Designing a minibinder against a mycobacterial anti-anti-sigma factor

The target was an anti-anti-sigma factor from Mycobacteriaceae, possibly a single domain of it, and the binder was an 83-residue miniprotein. All structures here were predicted, and every verdict on binding was computed from them rather than measured.

Target sequence: MPPLLTLTSTRTGEGDVVLGAVGEIDLSNVDEFRKAFYDAVAEAEAAGARLVVDFGAVEYVDSAGINVLSAGAEVIHRLIVHPLLKTTFTVSGVTELVAVELASADQAT

Starting binder: SPEEERKLAEYEAEIKRRIRRVAAKYGLNAEEFLEEAEERGKGRSFKEAVMIQAAVLYDAAEEVGDEETMEIAAELFRAILAL

Backbone model:
Amino acid sequence: MPPLLTLTSTRTGEGDVVLGAVGEIDLSNVDEFRKAFYDAVAEAEAAGARLVVDFGAVEYVDSAGINVLSAGAEVIHRLIVHPLLKTTFTVSGVTELVAVELASADQAT
Amino acid sequence: SPEEERKLAEYEAEIKRRIRRVAAKYGLNAEEFLEEAEERGKGRSFKEAVMIQAAVLYDAAEEVGDEETMEIAAELFRAILAL
């Protein structure tokens, strides 16, 4: 079965744009993720809002997905990360570019 | 196609060369690392299998407080990330 990726764009009560993802990111869907990411960037810029990327329910991201985040790192206010991805984002250097927060254990699948 | 197969082989050879270069720099067994990557990463591309293995090495090193190995594992991961 192919991996499933669900993407959502929401706003917090404080007005932040939140791009949420559920599932896995790989080459089969990374273009969909890239588009959603830059759509969220445009929404945040138009609103004068901060962008939060919520990967708290993402259990796998391949190198293409990591590279999307790295390329857009300057505009990410905060990246929420599933505990399973902590090491991936540490060793890739994303944690040096983006403020990273670990998702709570009860949000992990 | 034979052309696609040749390009894939060249790509995988470059991944191996980069891993071997890092391993040689630190006196590590590249072949053992690559063999374990292939076993662990079945179902993923070779690149992703190797990156997963580097992350596993990082976690194992962190568990025992081996910071030098943690840094080596990160270097292995980053050596092929952009490929």

The site on the target comprised the loop residues Glu24, Tyr60 and Asp62 and the helical residues Ser63, Ile66, Asn67, Lys86, Thr87, Thr88, Thr90, Val91 and Ser92. The starting binder faced it with helices 3 and 4 and with Arg44, in the loop before helix 3.

1. R44V + K47S was predicted to bind far worse than the starting design. The binder's Arg44 had formed a salt bridge with target Glu24 and rested against Tyr60, while Lys47, in helix 3, had hydrogen-bonded to target Ser63. The variant could not be placed reliably on the target. Both replacements were short and uncharged, so they probably could not reach those partners.

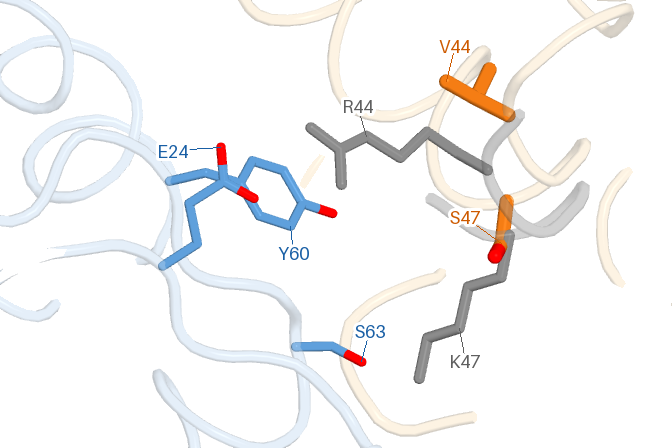
R44V + K47S near target Glu24, Tyr60 and Ser63, with old side chains in gray, new ones in orange and target residues in blue. The close-ups each come from a single predicted structure, whose polar contacts are dashed; the discussion ignores those that don't recur across predictions.

2. With A55V + D59E, both in helix 3, predicted affinity increased. The binder's Ala55 had only grazed target Thr87, whereas valine packed against it, and Glu59 kept the hydrogen bond and packing that aspartate had made with that threonine. Binder Ile52 also gained contact with target Tyr60, though Arg78 left target Ser92. A snugger fit around Thr87 may explain the gain. The pair was carried forward in the new best design so far.

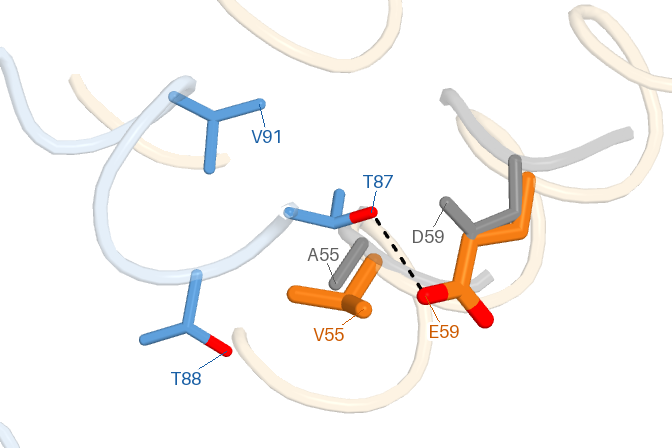
A55V + D59E beside target Thr87, Thr88 and Val91.

3. E48R + L81F came out far behind the best design so far in the prediction. The binder's Glu48, in helix 3, had hydrogen-bonded to target Tyr60 and to the side chain and backbone of Ser63, despite lying against the like-charged Asp62. Arginine instead paired with target Glu24 and leaned on Tyr60. In helix 4, Phe81 still touched target Ser63 but traded Ser92 for Ile66. Binder Glu62 gained a salt bridge to target Lys86, yet binder Lys47 and Met51 both left Ser63, and Arg44 left Tyr60. The new charge pairs apparently did not make up for the losses.

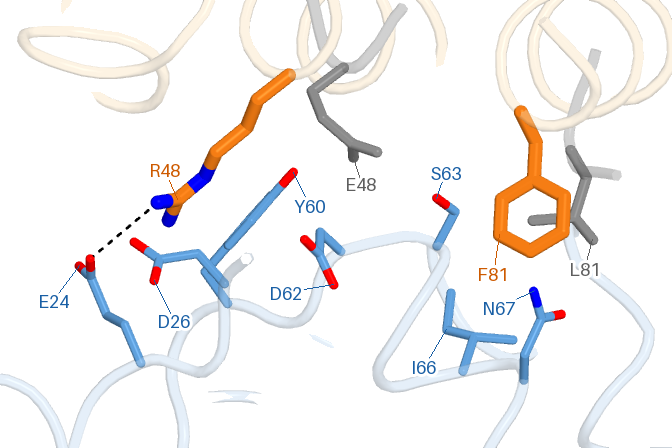
E48R + L81F among target Glu24, Tyr60, Asp62, Ser63 and Ile66.

4. Y58H + E59Y was expected to be a much weaker binder. In helix 3, His58 packed on target Thr87 and Val91 as tyrosine had, but Tyr59 hardly reached Thr87 and lost glutamate's hydrogen bond. Binder Phe77 picked up target Ile66. The missing bond was a plausible cause, as was the smaller, more polar ring at 58.

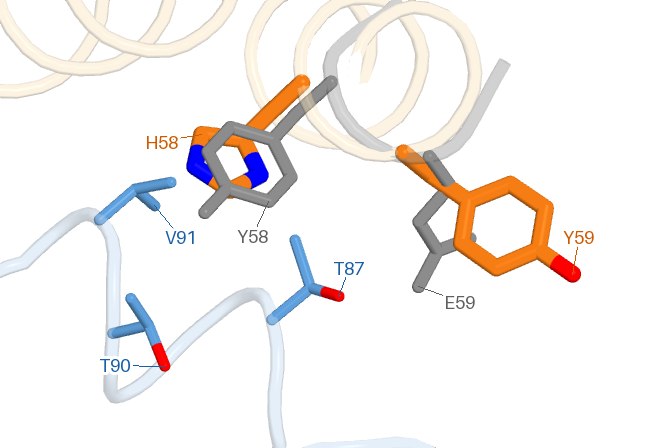
Y58H + E59Y with target Thr87, Thr90 and Val91.

5. M51H + F77H was predicted to be very harmful. Each histidine kept its predecessor's partners: target Ser63 for position 51 in helix 3, and target Val91 and Ser92 for position 77 in helix 4. Nearby, however, binder Lys47 lost its hydrogen bond to Ser63, and binder Glu48 and Ile52 lost their hydrogen bond and packing, respectively, with target Tyr60. Polar rings may have fitted poorly where hydrophobic side chains had been.

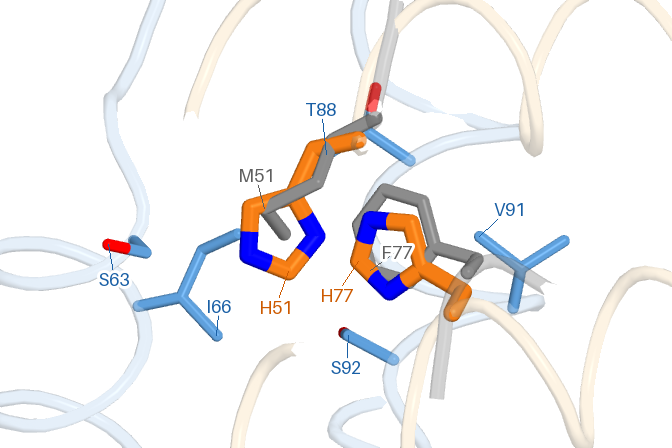
M51H + F77H near target Ser63, Ile66, Val91 and Ser92.

6. A74G + F77V left predicted affinity about the same and was not kept. In helix 4, Gly74 gave up most of alanine's contact with target Val91, while Val77 still packed on target Val91 and Ser92. Binder Leu81 gained a backbone hydrogen bond to target Asn67, and binder Met51 left Ser63. In this pairing, at least, position 77 did not seem to need an aromatic ring.

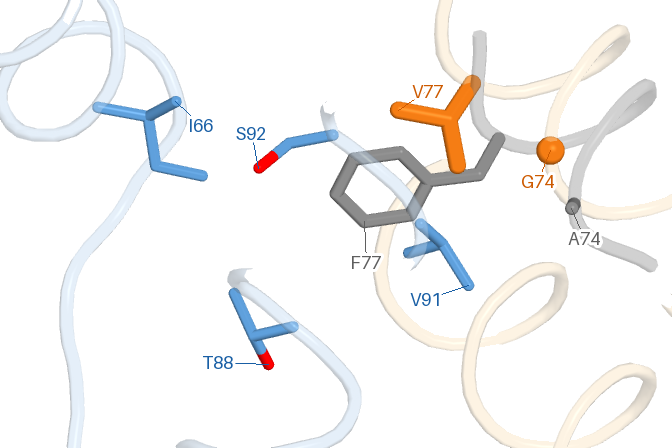
A74G + F77V facing target Ile66, Thr88, Val91 and Ser92.

7. For E48R + M51V, predicted affinity decreased sharply. No dependable complex emerged, so the new contacts were unknown. The mutations replaced the binder glutamate that bonded to target Tyr60 and Ser63 and shortened the methionine lying against Ser63, probably weakening the hold on that serine from both positions.

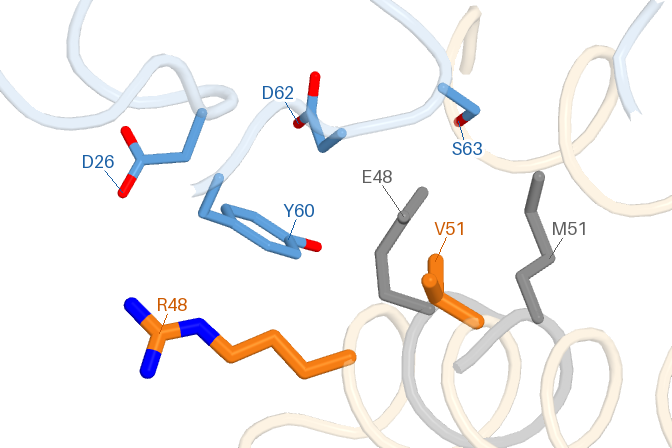
E48R + M51V, superimposed on the earlier design's pose, near target Tyr60, Asp62 and Ser63.

8. E48R + Y58G was predicted to bind far worse, and its position on the target was uncertain. Glycine removed the binder ring that had covered target Thr87 and Val91, and it also tends to destabilize helices. Arginine at 48 had now featured in several large losses, although always alongside another mutation.

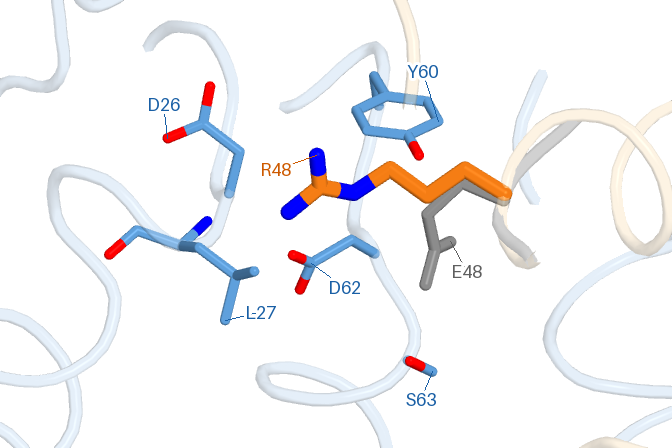
E48R, overlaid on the earlier design's pose, with target Asp26, Tyr60, Asp62 and Ser63.

9. E48D + Y58F came out behind in the prediction. The binder's shorter Asp48 kept the hydrogen bonds to target Ser63, but lost the one to Tyr60 and the packing on Asp62. Phe58 covered target Thr87 and Val91 as tyrosine had. Binder Ile52 left Tyr60, while binder Arg78 and Leu81 gained contacts with target Ser92 and Asn67, respectively. The cost could have come from the looser hold on Tyr60 or from the missing hydroxyl at 58.

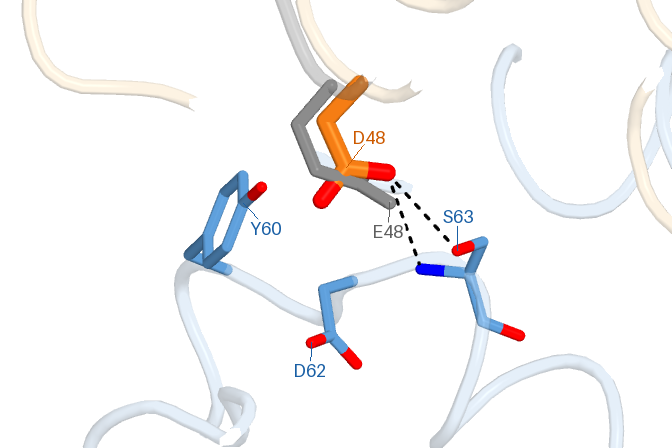
E48D beside target Tyr60, Asp62 and Ser63.

10. V55A + E59L was expected to be a far weaker binder, and no trustworthy docking was found. The binder's Val55 and Glu59 had both packed on target Thr87. Alanine offered less bulk, and leucine could not replace glutamate's hydrogen bond. Since the starting design had docked with Ala55, leucine was the likelier culprit.

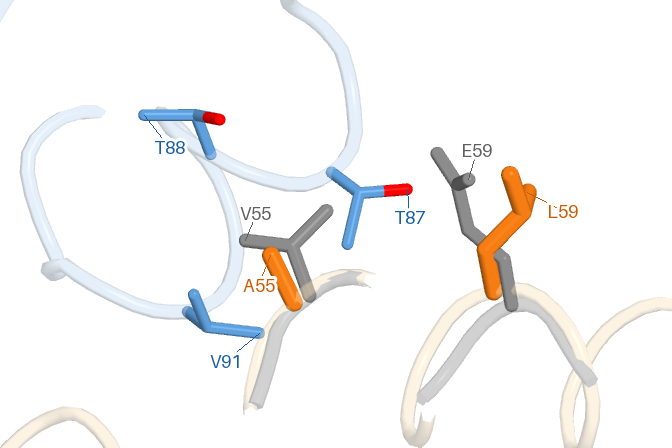
V55A + E59L, placed on the earlier design's pose, near target Thr87, Thr88 and Val91.

11. R44S + R78Y was predicted to be strongly harmful. The binder's Ser44 made no lasting contact, giving up target Glu24 and Tyr60, and binder Ile52 also left Tyr60. In helix 4, Tyr78 lay against target Ser92 but lacked arginine's hydrogen bond to the Val91 backbone. Packing alone seemed a poor substitute for these polar links.

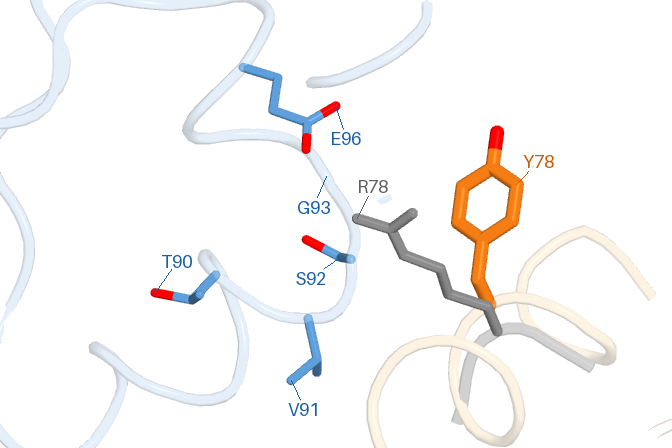
R78Y near target Thr90, Val91, Ser92 and Glu96.

12. Predicted affinity fell steeply with F77I + L81V, and the binding mode was left unresolved. The binder's Phe77 had touched target Val91 and Ser92, and Leu81 target Ser63 and Ser92. Both replacements were smaller and β-branched, which can cost reach and helix stability. Valine had been tolerated at 77 in round 6, so suspicion fell more on position 81.

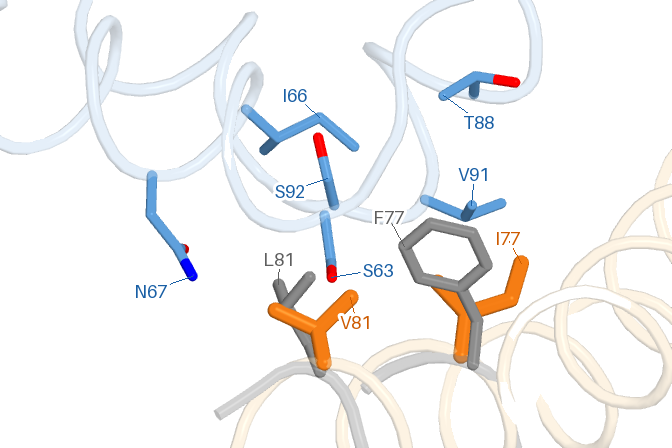
F77I + L81V, superimposed on the earlier design's pose, facing target Ser63, Ile66, Val91 and Ser92.

13. R44L + R78F finished far behind in the prediction, without a credible pose. Neither hydrophobic side chain could reproduce what the binder's arginines had supplied: the salt bridge to target Glu24 and the hydrogen bond to the target Val91 backbone. This echoed round 11, and again the two positions could not be judged separately.

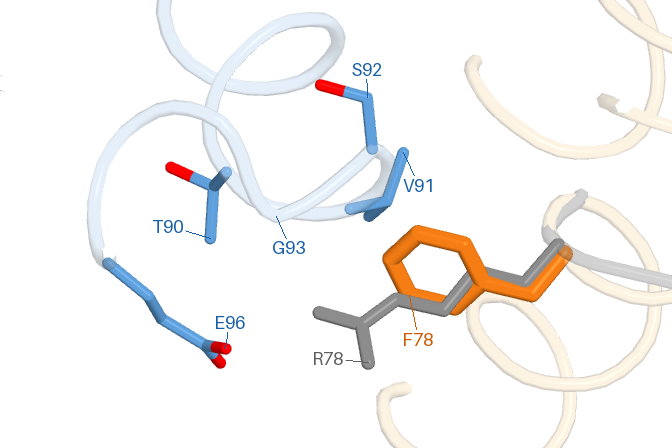
R78F, overlaid on the earlier design's pose, with target Val91, Ser92 and Glu96.

14. E48Q + E59R was predicted to bind much worse and did not settle convincingly on the target. It removed the binder carboxylates that had bonded to target Tyr60 and Ser63 (from 48) and to Thr87 (from 59). Glutamine kept glutamate's shape and avoided repulsion from target Asp62, but an amide is a weaker hydrogen-bond acceptor, and arginine is a donor. Either change could have mattered.

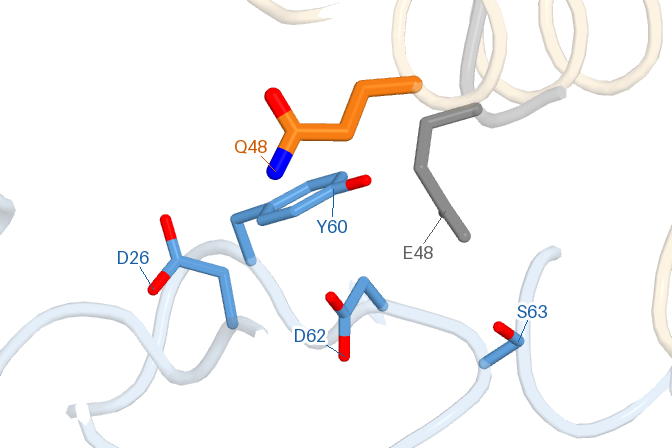
E48Q near target Asp26, Tyr60, Asp62 and Ser63.

15. A24E + E48D was expected to be a stronger binder. The binder's position 24, in helix 1, had no stable target contact before or after. Asp48 lost the hydrogen bond to target Tyr60 but kept those to Ser63 and still lay against Asp62. Binder Phe77 gained target Ile66 and binder Arg78 regained Ser92, while Lys47 left target Ser63 and Leu81 left Ser92. These mixed shifts did not clearly explain the gain. The contrast with round 9 suggested that Y58F had hurt there, that A24E helped indirectly here, or both. Both mutations were carried forward in the new best design so far.

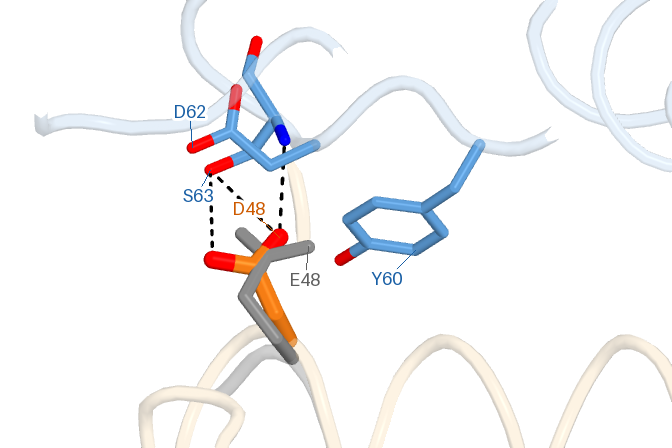
E48D with target Tyr60, Asp62 and Ser63.

16. With E59Q + A74V, predicted affinity dropped markedly. The binder's Gln59 still bonded to and packed on target Thr87, and Val74 still touched target Val91. Binder Lys47 came to rest on Ser63, but binder Phe77 and Arg78 lost target Ile66 and Ser92, respectively. Extra bulk at 74 may have nudged helix 4 away, or the neutral amide may have bonded more weakly.

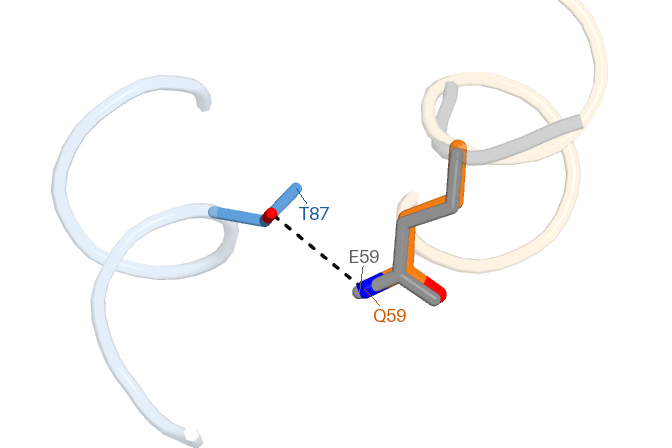
E59Q beside target Thr87.

17. D48K + F77H was predicted to be highly harmful, and no reliable complex was obtained. The binder's Asp48 had bonded to target Ser63, and Phe77 had packed on target Ile66, Val91 and Ser92. Lysine might have complemented target Asp62, but it could not accept hydrogen bonds as aspartate had. Histidine again brought a polar ring to a largely hydrophobic patch.

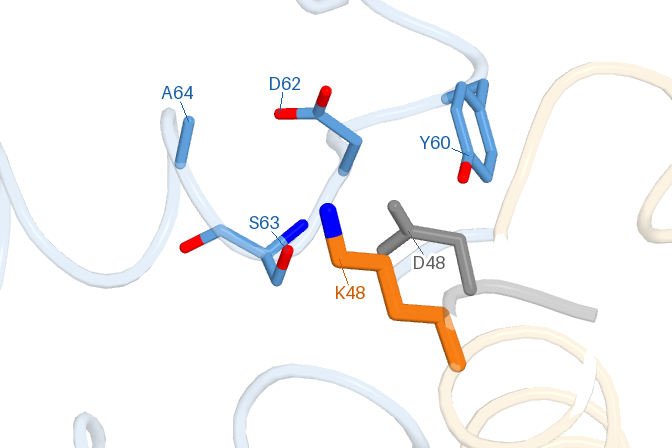
D48K, placed on the earlier design's pose, near target Tyr60, Asp62, Ser63 and Ala64.

18. R44N + A74F came out far behind in the prediction. The binder's Asn44 packed on and hydrogen-bonded to target Tyr60 but lost the salt bridge to Glu24. Phe74 touched target Val91, and binder Arg78 found a salt bridge with target Glu96. As in round 16, enlarging position 74 coincided with Phe77 leaving target Ile66 and Arg78 leaving Ser92, so crowding may have added to the cost of the lost charge pair.

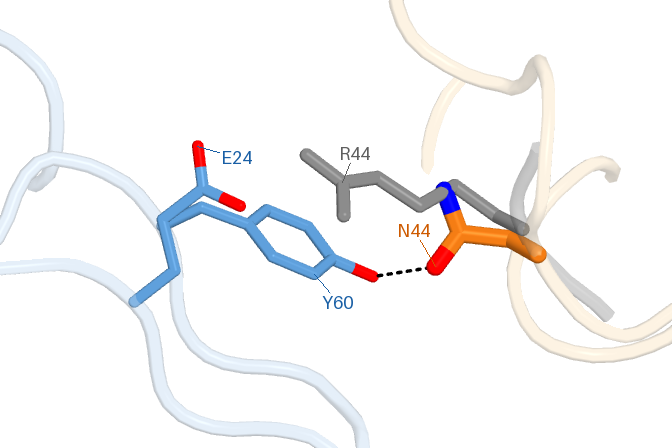
R44N with target Glu24 and Tyr60.

The best design overall came from round 15 and carried A24E + E48D + A55V + D59E. It was predicted to bind far better than the starting design, with a confidently modelled interface.

Final binder: SPEEERKLAEYEAEIKRRIRRVAEKYGLNAEEFLEEAEERGKGRSFKDAVMIQAVVLYEAAEEVGDEETMEIAAELFRAILAL

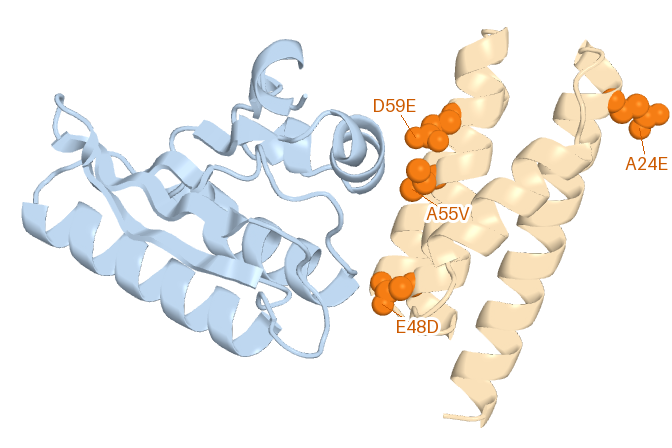
The whole final complex, with the target in pale blue, the binder in pale orange and side chains that differ from the start as orange spheres.

Because mutations always came in pairs, the preferences at single positions remained inferences. On one side of the site, the predictions favored a binder with arginine at 44, reaching target Glu24 and Tyr60, and a carboxylate at 48, bonding to target Ser63 despite the neighboring Asp62. The binder's hydrophobic Met51 and Leu81 also lay against Ser63, and Ile52 against Tyr60.

On the other side, around target Thr87 and Val91, they favored a binder with valine at 55, tyrosine at 58, an acid at 59 and a small residue at 74. Position 77 suited a hydrophobic side chain facing target Ile66, Val91 and Ser92, and arginine at 78 supplied a bond to the Val91 backbone.

The predictions argued against binders that replaced Arg44 or Arg78, put a positive charge at 48, neutralized either acid at 48 or 59, enlarged position 74, or placed histidine at 51, 58 or 77.